User: The target is a RidA family protein from Vibrionaceae.

Target sequence: MIKTISPMGRYSKAKIVNGTVYLCGQFSTDLTLDVKGQSDNTFAQVDALLAECGVDKSKILSIMVHLNDIANDYAAFNEAYDAWIAGDEAPVRTCVEAKMFSEQCLVELTIIATQE

Starting nanobody, numbered sequentially along the chain: QVQLVESGGGSVQAGGSLRLSCVASGDIKFIMEMGWFRQAPGKEREGVAALQVIYENTYYADSVKGRFTVSLDNAKNTVYLQMNSLKPEDTALYYCAAGLTLKESLLKPEDVDYWGQGTQVTVSA

The two are predicted to dock like this:
């Protein structure tokens, strides 16, 4: 059975099926922040949504990282990321450059987690 | 800075319709939510309808749900409020609002970063 968290018209915030948790794209709620600020805000959004799904960041399997400007922001993003993931085994990760819905969006994460 | 300019207010008989427009200009690329508030004489300013810019998810106060529709025209940087089946209790000064932070409800005044000057809506019995 597929469980849906917060259907929102064009998308759901999360889907859960067969012990696997799929999150919608995660990005900062405040695009005026620099890359460190947007990263920290994004991680807070992920933490909150995972909690809503009954899990936490230790259950993340996979993260696709999208950066607006990987050449200039990779180091600063990784500093924030490493602080956030500290204390957990790191998930599998891909980090790429992409244009998001707004040029002001510096970071977007695609996350798959497990209930296990 | 963001400027918000409302139009479309006026007087109408109960059961009628009005469409409000709000044009945003300035540093609008950071706007995450837009919406409408209203203030009747002697009352607190209250959230009416709002939408999130990215997905155009909409949310409404219970008192207007089913009668009012908020929408966005990104090409014109314009948010609309279509008000149908108007009642005398909808009489108020209507304000356009914009937020720089994505919230699940831009219906609380403390979450608003920019206000328009307001447009009067008067609904007679």

Reply: All structures and binding effects here come from computation, not measurement.

User: The first trial puts proline in place of the binder's Glu104, a CDR3 residue that forms a salt bridge with target Lys13. Would the complex be more or less stable?

Reply: Less stable, by prediction, and no reliable pose emerges. Proline cannot pair with lysine's positive charge and also restricts the backbone, so either effect could be responsible. The starting design remains the template for further substitutions.

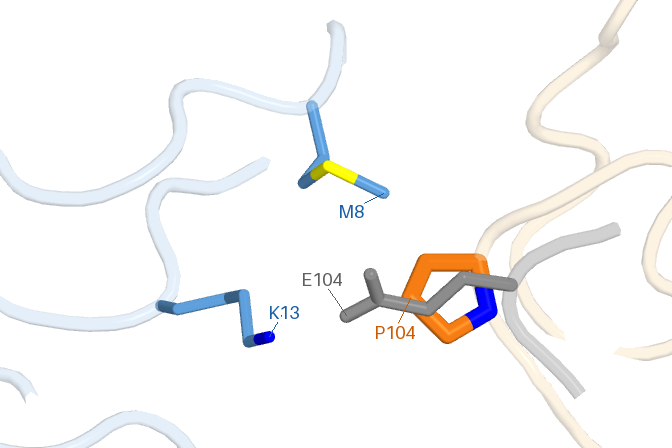
Proline in place of Glu104, laid onto the earlier pose, with the old side chain gray, the new one orange and target Met8 and Lys13 blue. The close-ups each come from a single predicted structure, whose polar contacts are dashed; a bond that most other predictions lack is treated as absent in the text.

User: Take that proline again, with alanine in place of Asn57, a CDR2 residue that grazes target Met8 and Tyr11. How does this variant stack up against the template?

Reply: It is predicted to fall behind, again with no dependable pose. Proline is unfavorable even alone, so this says little about the alanine.

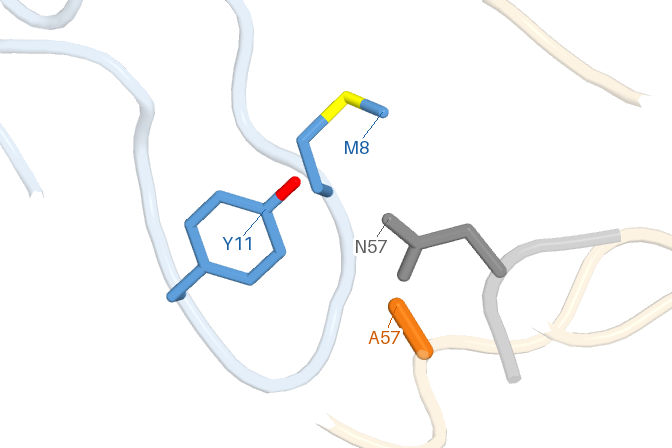
Alanine in place of Asn57, with target Met8 and Tyr11.

User: In CDR2, binder Tyr55 rests against target Tyr11 and Phe27. What does histidine in place of Tyr55 do to binding?

Reply: Predicted binding becomes stronger, and this variant becomes the template. His55 keeps the Tyr11 contact, though it does not reach Phe27 in this model. A smaller, more polar ring may sit more comfortably beside Tyr11, but the contacts alone do not explain the gain.

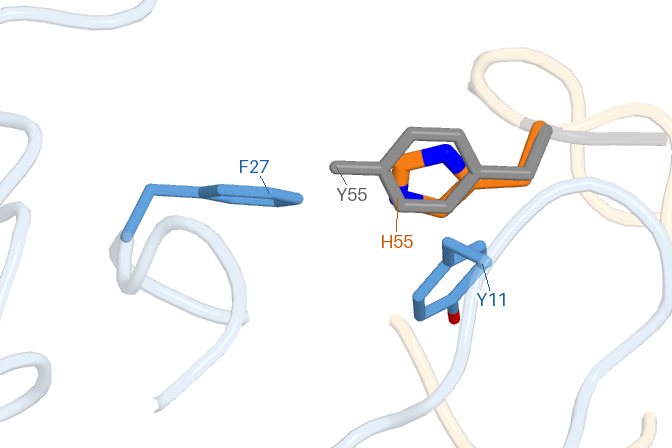
Histidine in place of Tyr55, with target Tyr11 and Phe27.

User: Next come tyrosine in place of Phe30 and phenylalanine in place of Tyr59. In CDR1, Phe30 lies against target Leu31, Thr32 and Gln104, while Tyr59 in CDR2 only brushes target Met8. Would stability rise or fall?

Reply: The complex is modelled as about equally stable, so the template stays. Both new rings keep the old contacts, suggesting that the hydroxyl groups matter little. The salt bridge from binder Glu104 to target Lys13 disappears in this model, with no evident net cost.

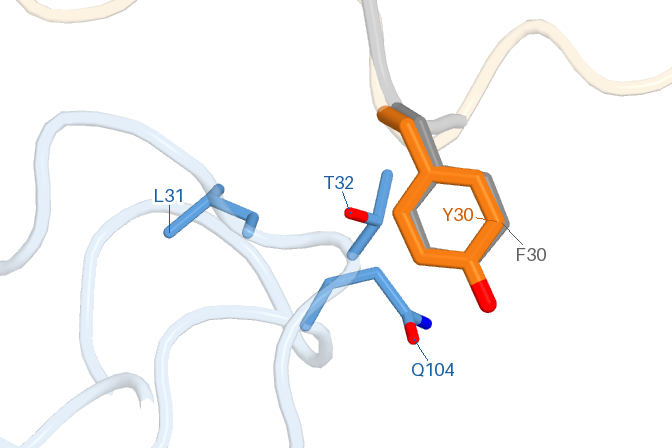
Tyrosine in place of Phe30, with target Leu31, Thr32 and Gln104.

User: How does a variant with alanine in place of Glu33 and tyrosine in place of His55 compare? Glu33, in CDR1, has no lasting contact with the target, and His55 touches target Tyr11.

Reply: It comes out behind the template in the predictions, with no trustworthy pose. Restoring tyrosine undoes an earlier gain, which may be explanation enough. The alanine's own effect is unknown.

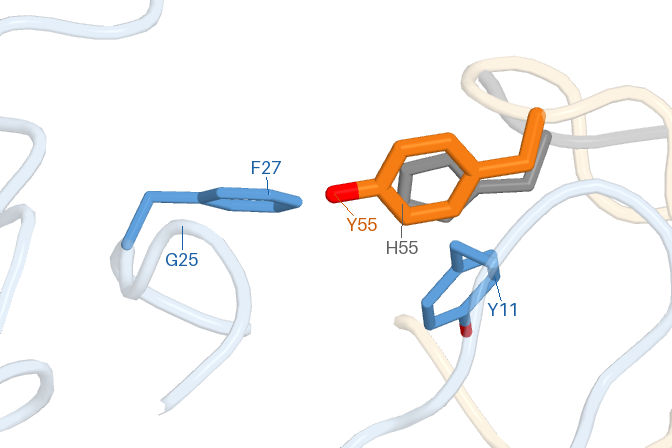
Tyrosine in place of His55, with target Tyr11, Gly25 and Phe27.

User: Binder Ile54, in CDR2, nestles against target Phe27 and Phe101. What consequence does methionine in place of Ile54 have?

Reply: Binding is expected to weaken. Methionine touches the same rings, and binder His55 even gains a hydrogen bond involving the backbone with target Arg10, yet the template stays ahead. Isoleucine's compact, branched shape probably fits this aromatic patch better than a flexible chain does.

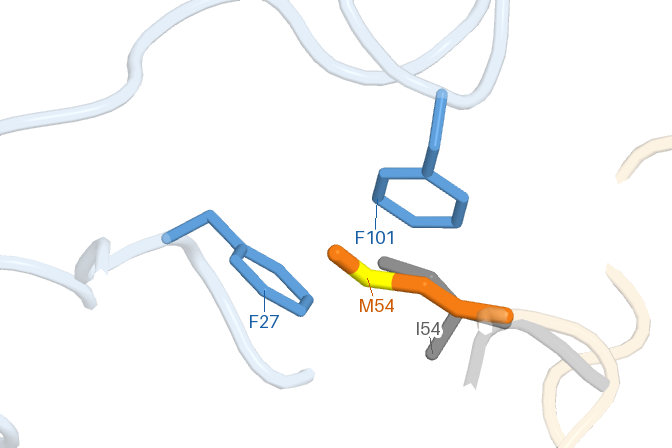
Methionine in place of Ile54, with target Phe27 and Phe101.

User: In CDR3, Leu102 sits against target Phe27 and Thr29, and its backbone hydrogen-bonds to the backbone of Thr29. With aspartate in place of Leu102, would the complex gain or lose stability?

Reply: It is predicted to be far less stable, and the binder has no convincing placement. Aspartate could in principle keep the backbone bond, so the likely problem is its side chain, which replaces a hydrophobic contact with a charge that prefers water.

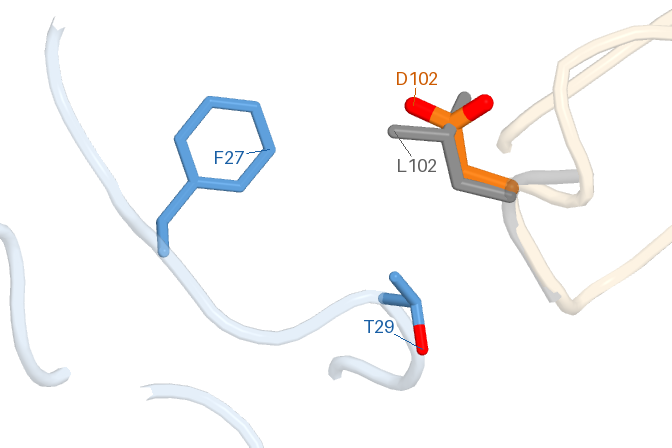
Aspartate in place of Leu102, laid onto the earlier pose, with target Phe27 and Thr29.

User: Consider glycine in place of Ile54 with tryptophan in place of Leu102. Both old residues touch target Phe27, with Ile54 also meeting Phe101 and Leu102 meeting Thr29. Where does this pair stand?

Reply: Behind the template, as computed, with its pose unresolved. Glycine removes a hydrophobic side chain, while tryptophan may be too bulky for leucine's space. The trial cannot separate these effects.

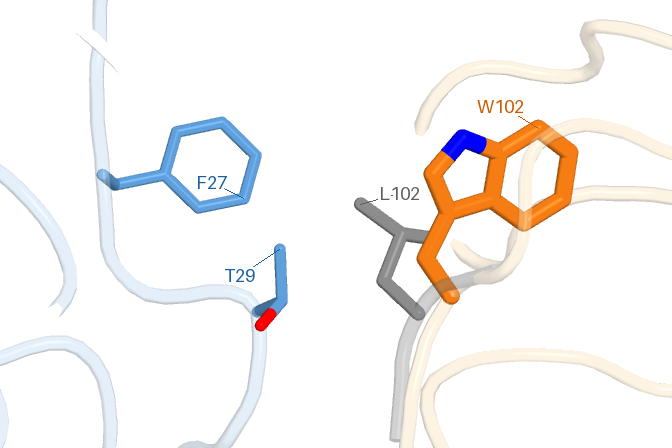
Tryptophan in place of Leu102, with target Phe27 and Thr29.

User: What happens to binding with lysine in place of Glu56 and tryptophan in place of Asn57? In the template's CDR2, Glu56 skims target Arg10, while Asn57 contacts Met8 and hydrogen-bonds to Tyr11.

Reply: Predicted binding becomes much weaker, and no clear pose is found. Lysine would bring a positive charge near the positive Arg10, and tryptophan would replace a small hydrogen-bonding amide with a large ring system. Either could be harmful.

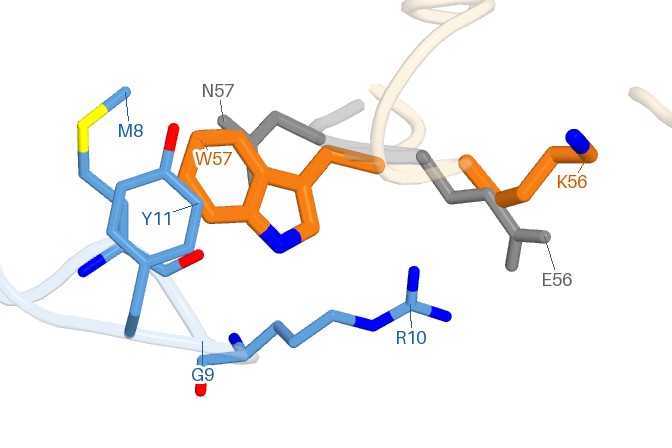
Tryptophan in place of Asn57 and lysine in place of Glu56, with target Met8, Gly9, Arg10 and Tyr11.

User: Now take lysine in place of Met32 and phenylalanine in place of His55. Met32, in CDR1, leans on target Leu31 and Phe101, and His55 on Tyr11. Would that stabilize or destabilize the complex?

Reply: The prediction is a far less stable complex, with the binder's position uncertain. Lysine would put a charge among hydrophobic neighbors, and phenylalanine lacks histidine's polar nitrogens. Both are plausible causes, and neither is tested alone.

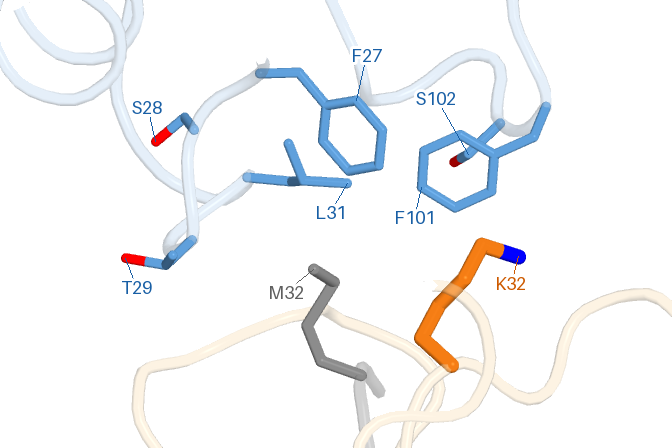
Lysine in place of Met32, with target residues including Thr29, Leu31 and Phe101.

User: In CDR3, Thr101 touches target Thr29, and Glu104 pairs with target Lys13. How do lysine in place of Thr101 and aspartate in place of Glu104 fare together?

Reply: They are predicted to come out ahead, and both enter the template. Lys101 lies against target Asp30, while Asp104 keeps the Lys13 salt bridge and also contacts Met8. Each now faces an opposite charge, which probably helps, though neither can take the credit alone.

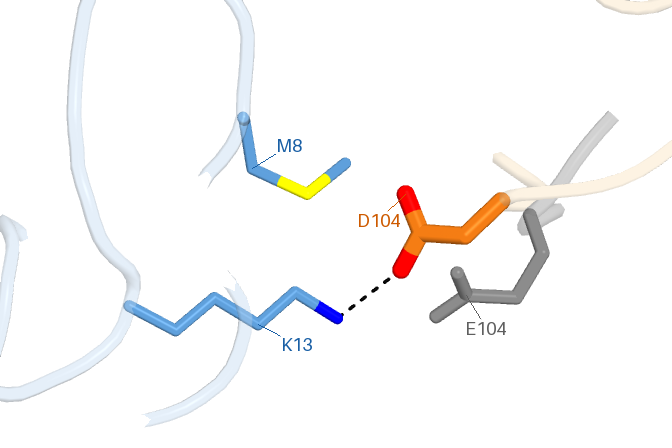
Aspartate in place of Glu104, with target Met8 and Lys13.

User: In this template, His55 meets target Tyr11 and Phe27, and Asp104 meets Met8 and Lys13. What follows from leucine in place of His55 with isoleucine in place of Asp104?

Reply: Modelled binding weakens greatly, and no credible pose remains. Leucine gives up the polar ring, and isoleucine cannot form a salt bridge. Extra hydrophobicity apparently does not compensate, though the loss cannot be assigned to either position.

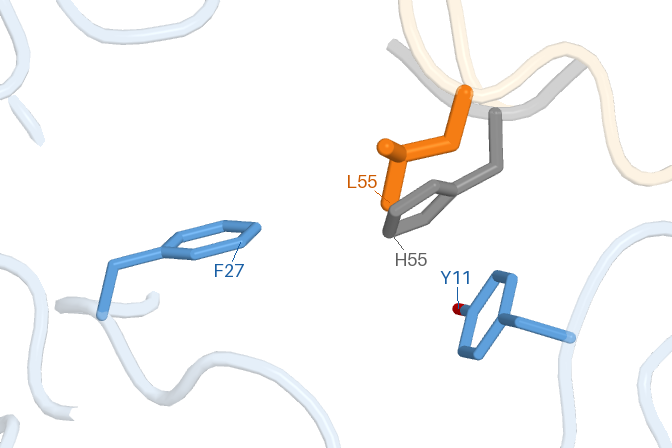
Leucine in place of His55, with target Tyr11 and Phe27.

User: If glutamate went in place of Ile54, which contacts target Phe27 and Phe101, would the complex be more or less stable?

Reply: Far less stable, according to the prediction. Glutamate still lies against both rings, but they offer no positive charge to offset its removal from water, which is the likely penalty. Touching the same residues does not make two side chains equivalent.

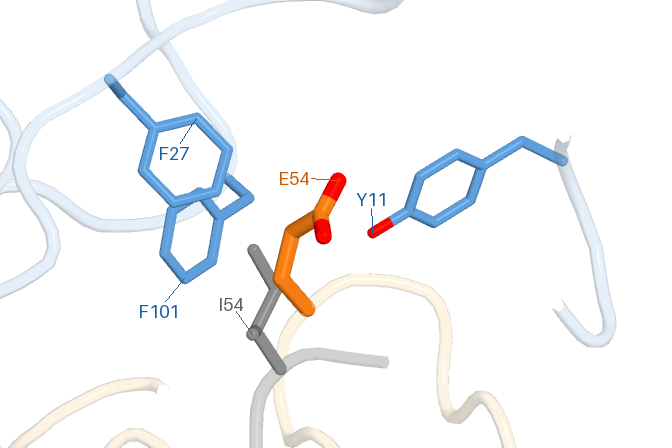
Glutamate in place of Ile54, with target Tyr11, Phe27 and Phe101.

User: Binder Lys101 contacts target Asp30, and Leu102 contacts Phe27 and Thr29, with its backbone bond to the latter. How does histidine in place of Lys101, plus serine in place of Leu102, measure up?

Reply: Far behind the template in predicted binding, with no well-defined pose. Histidine is mostly neutral, making it a poorer partner for Asp30, and serine offers Phe27 little hydrophobic surface. The latter fits the earlier results at position 102, but both substitutions may contribute.

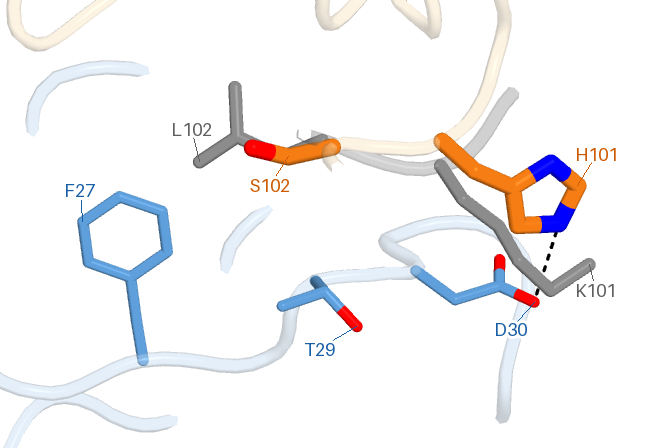
Serine in place of Leu102 and histidine in place of Lys101, with target Phe27, Thr29 and Asp30.

User: What effect does glycine in place of Phe30 have? The old ring covers target Leu31, Thr32 and Gln104.

Reply: Binding is computed to be much weaker, and the binder cannot be placed reliably. Glycine removes the ring and may loosen CDR1. Since tyrosine appears tolerated here, a large aromatic surface is probably what this patch needs.

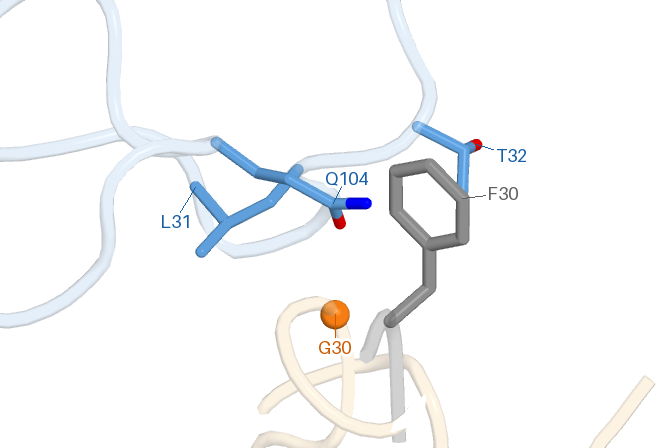
Glycine in place of Phe30, with target Leu31, Thr32 and Gln104.

User: Suppose arginine goes in place of Glu33, which makes no consistent target contact, and phenylalanine in place of Tyr59, which lightly touches target Met8. Would the complex be more or less stable?

Reply: More stable, by prediction, and both substitutions are carried forward. Neither new residue holds a persistent contact with the target, so contacts do not explain the gain. Phe59 also appears in the earlier pair that left the outcome level, which hints at a role for the charge reversal at position 33 without isolating it.

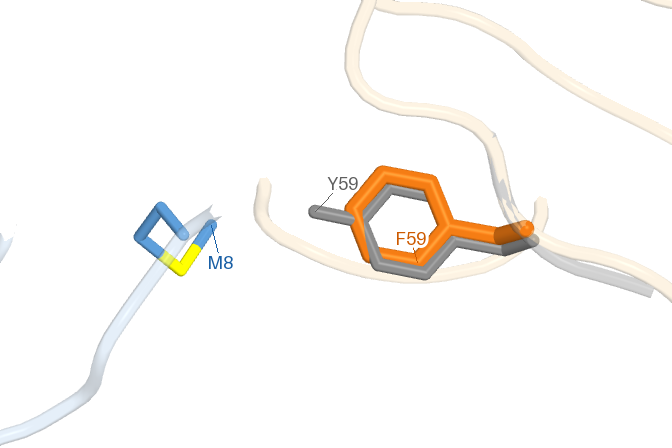
Phenylalanine in place of Tyr59, with target Met8.

User: Which design is best overall?

Reply: The one just described, which carries Arg33, His55, Phe59, Lys101 and Asp104. Its predicted binding is far better than that of the starting design, although confidence in the modelled interface is only moderate. In this model, binder Lys101 forms a salt bridge with target Asp30.

Final sequence: QVQLVESGGGSVQAGGSLRLSCVASGDIKFIMRMGWFRQAPGKEREGVAALQVIHENTFYADSVKGRFTVSLDNAKNTVYLQMNSLKPEDTALYYCAAGLKLKDSLLKPEDVDYWGQGTQVTVSA

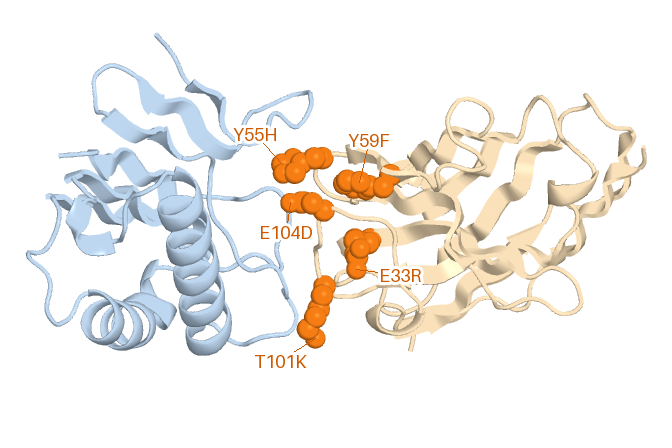
The whole final complex, with the target pale blue, the binder pale orange and the side chains that differ from the start as orange spheres.

User: What does this target want from a binder?

Reply: The predictions favor hydrophobic side chains of suitable shape on a site made mostly of loops. Binder Ile54 meets target Phe27 and Phe101, while Leu102 meets Phe27 and Thr29 and adds a backbone hydrogen bond. An aromatic ring at binder position 30 covers target Leu31, Thr32 and Gln104, with binder Met32 also against Leu31 and Lys29 against Gln104.

Around these, the models favor polar partners: histidine at binder position 55 beside target Tyr11, and Asn57 hydrogen-bonding to that same tyrosine. They also favor lysine at 101 facing target Asp30 together with aspartate at 104 facing target Lys13. Arg33 and Phe59 are favored as a pair, for reasons that remain unclear.

The clearest things to avoid, by these predictions, are negative charges at binder positions 54 and 102, methionine at 54, glycine at 30 and proline at 104. Lysine at 32 or 56 and tryptophan at 57 or 102 are also suspect, though each appears only alongside another substitution.